# Editing a minibinder against a Sorghum bicolor MPN domain-containing protein

Target, an MPN domain-containing protein from Sorghum bicolor: MGADCRYELAQAAYVKLALHALKHPATAVNGLLVGRLVEPSSSPAVVSVIDAVPLSHHPHHLPLLPTLELALTLVEDHFATQGEGLAVVGYYHANPRCDDTDLPPVAKRVGDHIFRYFPRSAVLLVDNKKLEEAVKGKSRDPVAQLYTRDSSKSWRQAGSDGSSQLVLKEPSTNVVLADHVTTKKWEKIVDFDDHLDDISKDWLNPGLLD

Starting binder: SFLSKEDIQEIFSFFSDLFKEDGDEYGILNSPDFQKIIDIVENGSKEEFEEYSEKSTNRYDRILFYYIELLAKR

Computed backbone of the complex, before any changes:
């Protein structure tokens, strides 16, 4: 079921998760992916990822189940008012720039939790090398690696067989990302950690990419 | 009271789990602000709660306010 999905990233979702990683190069970051199942009966099924909601730049604290449940509930409640079928459909993680590219155990645990509510959940691992190349205008490829959960309850890297299960909905999205980096939009992105420290900061980042 | 006794127990459970590995370094569970919020929930009104929550600058008070709001919806 989950392995036969195509995931389409809207420009806003992709740019926000990338800017979040760029803002915090010395730490890991994570966040939620919001979207909907668009063509459930098609083969493959399509999950449209419309937004990303940044959570933490200290993610070793976020795996605490009560805090994650709070964040999930707040995000689900907000997006339920924004459009039919919108829900949390996944999770993204970026390791510190100087670290390896493996999906860490904490990201798998969060993925397992979200999977209970949305069985077609995506887990995205930002590839810091690809992110650097995309910012420099050297690549059109997504900077994130998709992981999906198989029947053995393992998170498996998708697309190793050459198939594109993760696509950017807009072909120019890496150009848009590079433009936002040039204007230093990464300095302005807000996560849930920031909001908890200053309630005036809106972690949904309305208008950030305007 | 706009929360049940069981809901209030869940608040203490939540914060105990939150501090499980690092401990309550700043004494948050015994702080005057935390105790005041719990007193408002137990003995006060939703209006008093909303007034108090608007002035908080402490991140754990904000987590507490959000969690109380979620419990009150159930």

All structures and binding effects described here are predicted by computation, and none has been measured in a laboratory.

## 1. Y67K

Y67K is predicted to bind much better than the starting binder. Position 67, in the binder's fourth helix, only grazes target L70 as either tyrosine or lysine. Nearby, the binder's own L70 shifts from target L70 to L74. These small changes do not explain so large a gain. This design becomes the parent sequence.

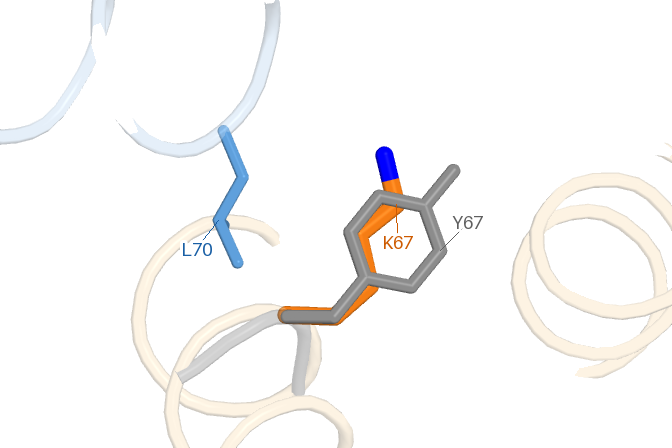
Y67K beside target L70, with the old side chain in gray, the new one in orange and target residues in blue. Only one of the repeated predictions is pictured each time, with dashes for its possible hydrogen bonds; the text goes by what most predictions agree on, which may be fewer bonds.

## 2. E6K/E54A/L70I

With E6K/E54A/L70I, predicted binding is improved. Binder positions 6 and 54, in the first and third helices, have no lasting contact before or after. I70 rests against target T73 and L74 as the leucine did, and binder I63 picks up target L70. The branched isoleucine may fit this surface better, but its effect cannot be separated from the others. All three edits join the parent sequence.

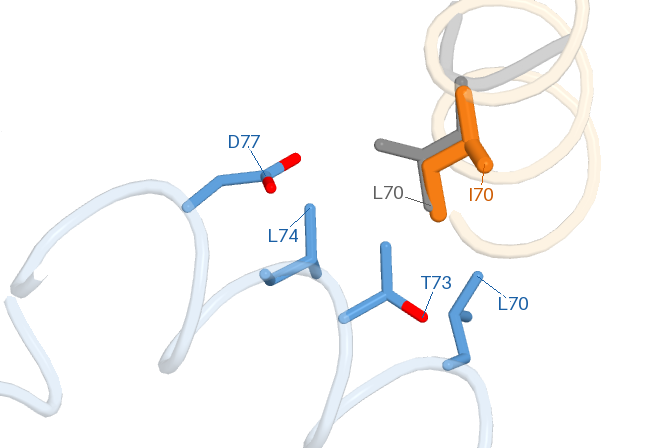
L70I with target L70, T73, L74 and D77.

## 3. S56L/R62H

S56L/R62H is predicted to stabilize the complex. Binder position 56, in a loop, makes no persistent contact either way. In the fourth helix, R62 hydrogen-bonds to the backbone of target L196 and D197 and lies against L196 and I199. The shorter H62 keeps only the L196 backbone bond and the I199 contact. Arginine's reach therefore seems dispensable here, though the contacts do not account for the gain. Both edits are carried forward.

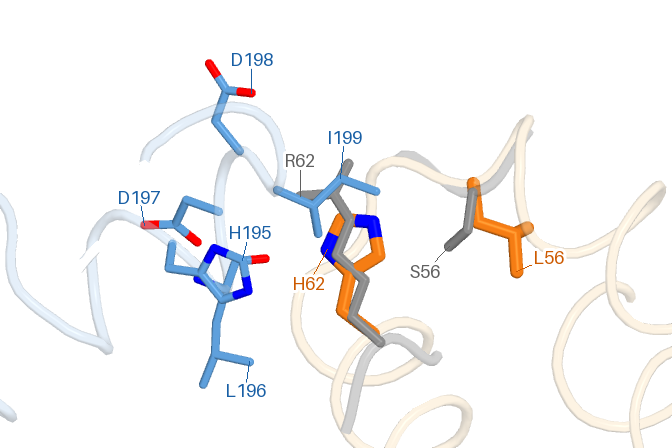
R62H and S56L, with target residues H195 through I199.

## 4. Y26N/E42M

Y26N/E42M leaves predicted binding essentially unchanged. Binder position 26 is in a loop and 42 in the second helix. Neither engages the target with its old or new side chain, which probably explains the tolerance. The edits are not kept.

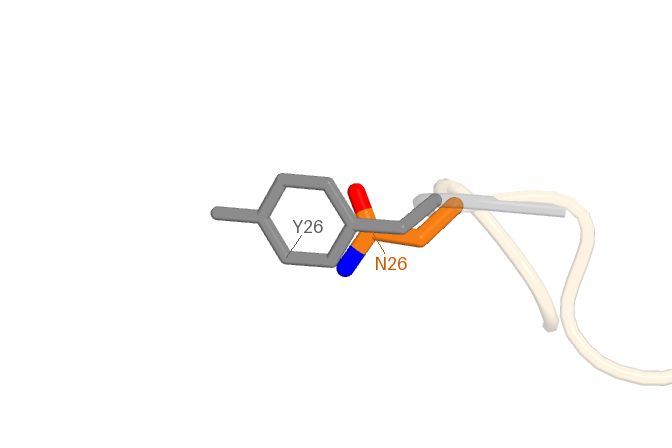
Y26N, with no target residue close enough to show.

## 5. D7S/N58K/I63L

D7S/N58K/I63L is predicted to bind much worse. No reliable bound arrangement emerges, so the new contacts are unknown. In the parent sequence, D7 in the first helix and N58 in a loop hold no contact, while I63 in the fourth helix sits against target L196. That makes I63L the natural suspect, since leucine branches at a different carbon, but the other edits could contribute. The parent sequence stays.

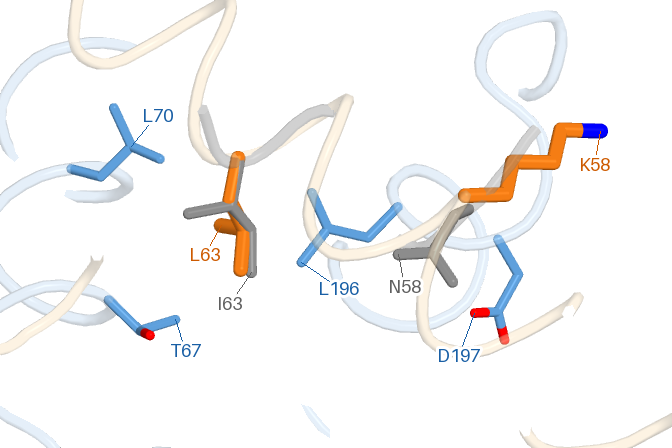
I63L and N58K with target T67, L70, L196 and D197.

## 6. L18V/R59M/K73R

Predicted binding is reduced by L18V/R59M/K73R. Binder R59, in the fourth helix, forms salt bridges with target D193 and D197 and a hydrogen bond to the D193 backbone. Methionine retains the contact with target L196 and adds H61, but has no charge to offer the aspartates.

In the first helix, the shorter V18 keeps target P66 and loses L64. Binder R73 gains a salt bridge with target D77, which lysine only brushed. The losses apparently outweigh that gain, and the design is set aside.

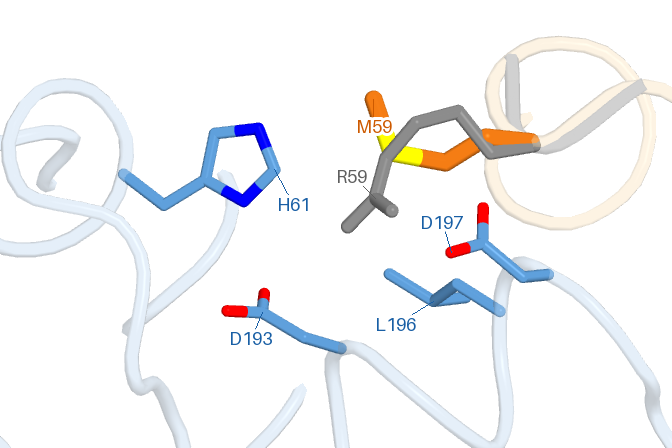
R59M with target H61, D193, L196 and D197.

## 7. K36E

For K36E, predicted binding is about the same. This charge reversal in the binder's second helix involves no stable target contact. Binder Y66 picks up target I199 without evident benefit, and the parent sequence is retained.

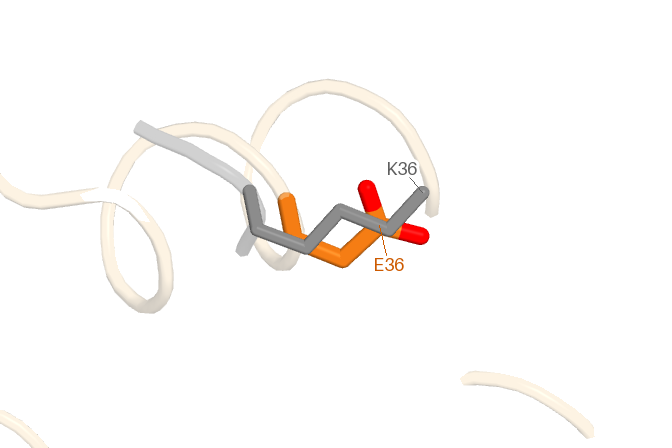
K36E, with no target residue within drawing range.

## 8. R59D/I63M/Y66M

R59D/I63M/Y66M is predicted to destabilize the complex severely. The binder has no dependable placement, so only the old contacts can guide an explanation. R59D would bring a negative charge toward target D193 and D197. I63M replaces a compact side chain against target L196 with a flexible one. Y66M removes a ring that contacts target L70, L74, H195 and L196, along with its hydrogen bond to H195. Any of these could be costly, and none is kept.

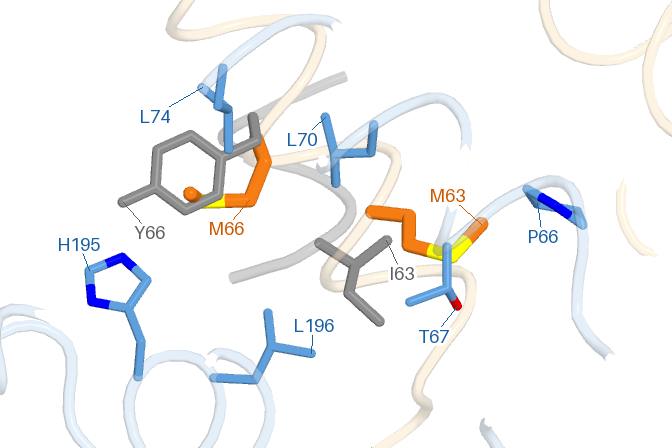
Y66M and I63M with target P66, T67, L70, L74, H195 and L196.

## 9. D17V/K67Y/I70S

D17V/K67Y/I70S is predicted to bind worse. V17, in the binder's first helix, makes fuller contact with target P66 than aspartate did, and binder K73 gains a salt bridge with target D77. However, the small, polar S70 hardly reaches target T73, where isoleucine packed.

K67Y still just skims target L70, but it undoes the edit favored in design 1. That reversal and the lost packing are both plausible causes. The parent sequence stands.

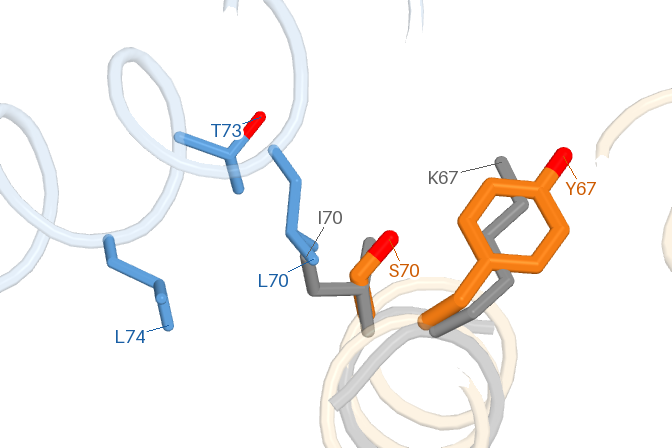
I70S and K67Y with target L70, T73 and L74.

## 10. L18M/R59I/I63A

With L18M/R59I/I63A, predicted binding is sharply reduced. Binder I59 lies against target H61, L62, L196 and D197, but the salt bridges and backbone hydrogen bond are gone. A63 is too short to do more than graze target L70 and L196, and M18 trades target L64 for P63 while keeping P66.

Binder F14 and K67 now pack against target L70, and K73 pairs with target D77. As in design 6, new contacts seem a poor substitute for those lost, and the edits are dropped.

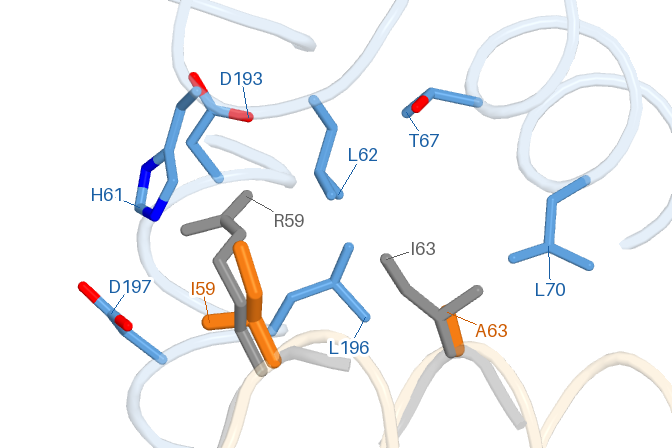
R59I and I63A with target H61, L62, T67, L70, D193, L196 and D197.

## 11. I63L/I68L/I70A

I63L/I68L/I70A, all in the binder's fourth helix, is predicted to bind far worse. L63 still meets target L196, and position 68 has no regular contact either way. A70 makes only glancing contact with target L70 and T73, while binder F14 gains target L70.

Lost bulk at binder position 70 is the most visible problem, echoing design 9. Yet I63L also appears in design 5, so leucine may fit poorly despite preserving the contact. The parent sequence is unchanged.

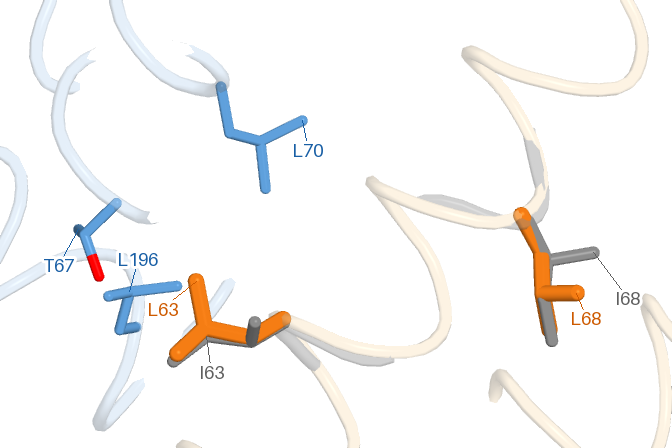
I63L and I68L with target T67, L70 and L196.

## 12. F14W/Y66F

F14W/Y66F is predicted to destabilize the complex strongly. W14, in the binder's first helix, keeps target P66 and adds L70. F66 preserves all of tyrosine's packing and adds target I199, but without a hydroxyl it cannot hydrogen-bond to target H195.

Leaving that histidine without its partner is a likely cost, although the larger tryptophan could also disturb the fit. Neither edit is adopted.

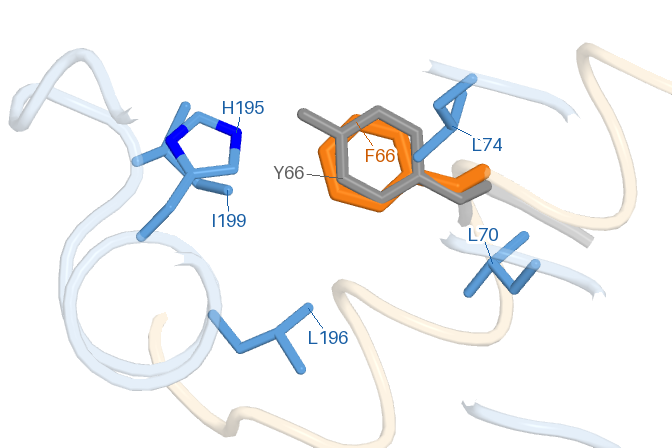
Y66F with target L70, L74, H195, L196 and I199.

## 13. F14I/I70Y/K73H

Predicted binding is greatly reduced for F14I/I70Y/K73H, and no credible binding geometry is found. F14I removes the binder's aromatic ring from target P66. I70Y puts a much larger side chain where isoleucine met target T73, and K73H replaces a positive charge near target D77 with a mostly neutral ring. Poor shape matching at 14 or 70 is a reasonable but unconfirmed explanation. The design is discarded.

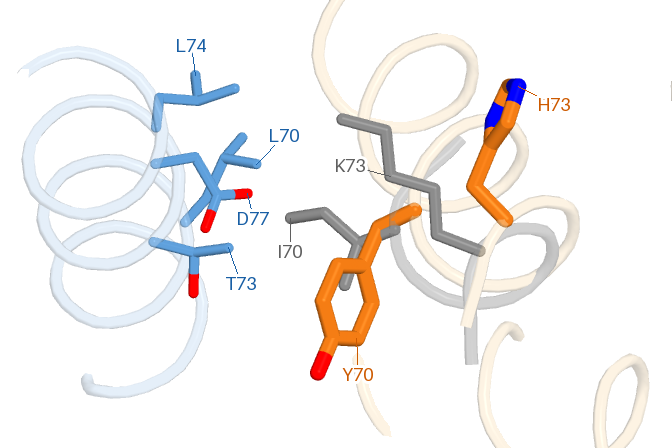
I70Y and K73H with target L70, T73, L74 and D77.

## 14. S13Q/Y26N

S13Q/Y26N is predicted to bind about as well as the parent sequence. Neither binder position holds a target contact before or after, even though 13 adjoins F14 in the first helix. This agrees with the tolerance for Y26N in design 4. The edits are not carried forward.

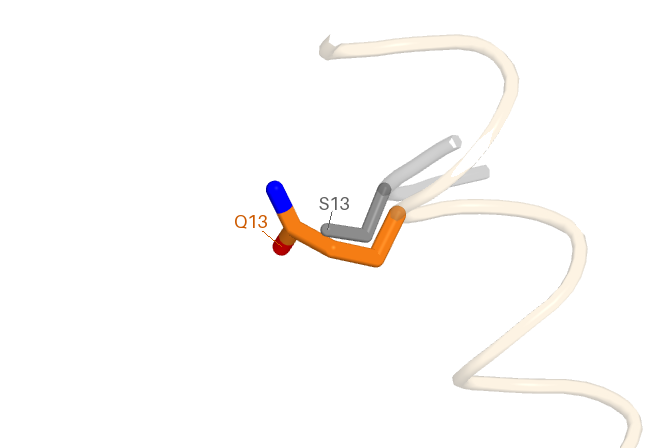
S13Q, with no target residue near enough to appear.

## 15. I68V

I68V has no appreciable effect on predicted binding. Although it lies in the binder's fourth helix, neither side chain engages the target, so trimming it probably costs little. Binder Y66 again adds target I199 without benefit, and the parent sequence keeps I68.

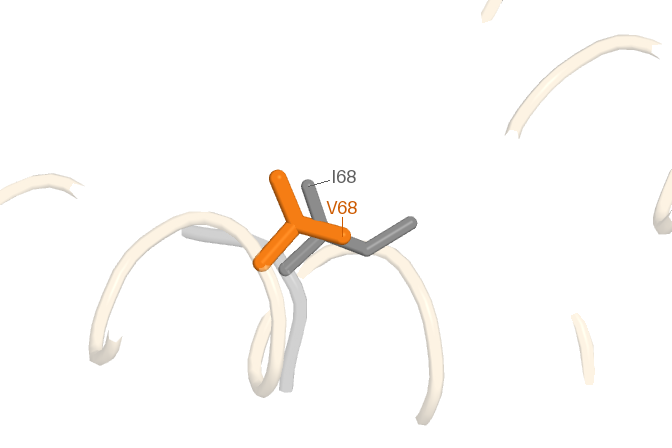
I68V, with no target residue close enough to draw.

## 16. D22H/H62Q

With D22H/H62Q, predicted binding barely changes. H22, in a binder loop, settles against target H60, which aspartate only brushed. Q62 keeps the contact with target I199 but loses the hydrogen bond to the L196 backbone, and binder K73 pairs with target D77. Gains and losses may cancel, or each may be minor. The parent sequence stays.

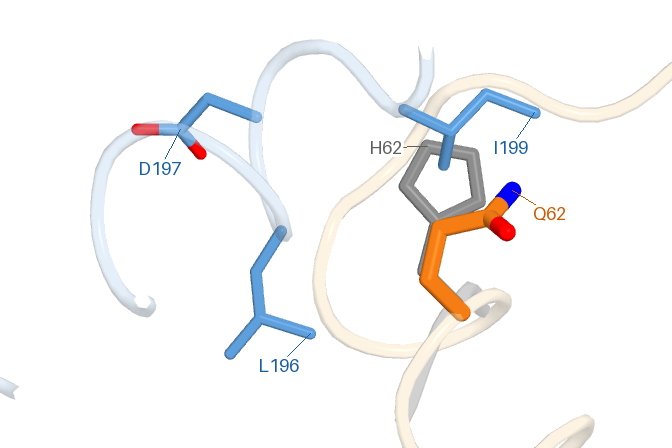
H62Q with target L196, D197 and I199.

## What the predictions favor for this target

The best design overall comes from design 3. It carries E6K/E54A/S56L/R62H/Y67K/L70I and is predicted to bind much better than the starting binder, with a confidently modelled interface.

Final binder: SFLSKKDIQEIFSFFSDLFKEDGDEYGILNSPDFQKIIDIVENGSKEEFEEYSAKLTNRYDHILFYKIEILAKR

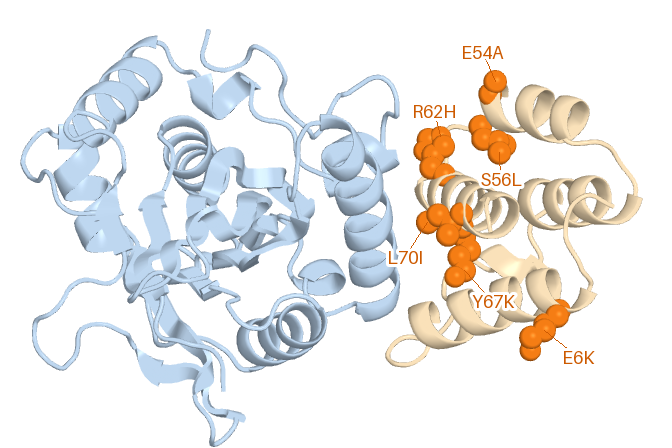
The final complex, with the target in pale blue, the binder in pale orange and side chains that differ from the start as orange spheres.

The binder's fourth helix carries most of the interface. The predictions favor arginine at 59 to pair with target D193 and D197, and isoleucine at 63 against target L196. At 66 they favor tyrosine, whose ring meets target L70, L74 and L196 while its hydroxyl can bond to H195. Position 70 suits a medium-sized hydrophobic residue such as isoleucine against target T73. From the first helix, F14 and L18 cover target P66, with L18 also reaching L64. These preferences are inferred from designs with several edits at once.

Lysine over tyrosine at binder position 67 is the one gain isolated to a single edit, though its cause is unclear. Position 62 is more forgiving, with arginine, histidine and glutamine all reaching target I199.

The predictions argue against removing the positive charge at binder position 59 or the hydroxyl at 66, replacing I63, resizing F14, or putting very small or bulky residues at 70. Extra nonpolar contacts and a salt bridge to target D77 do not rescue the designs that make such changes.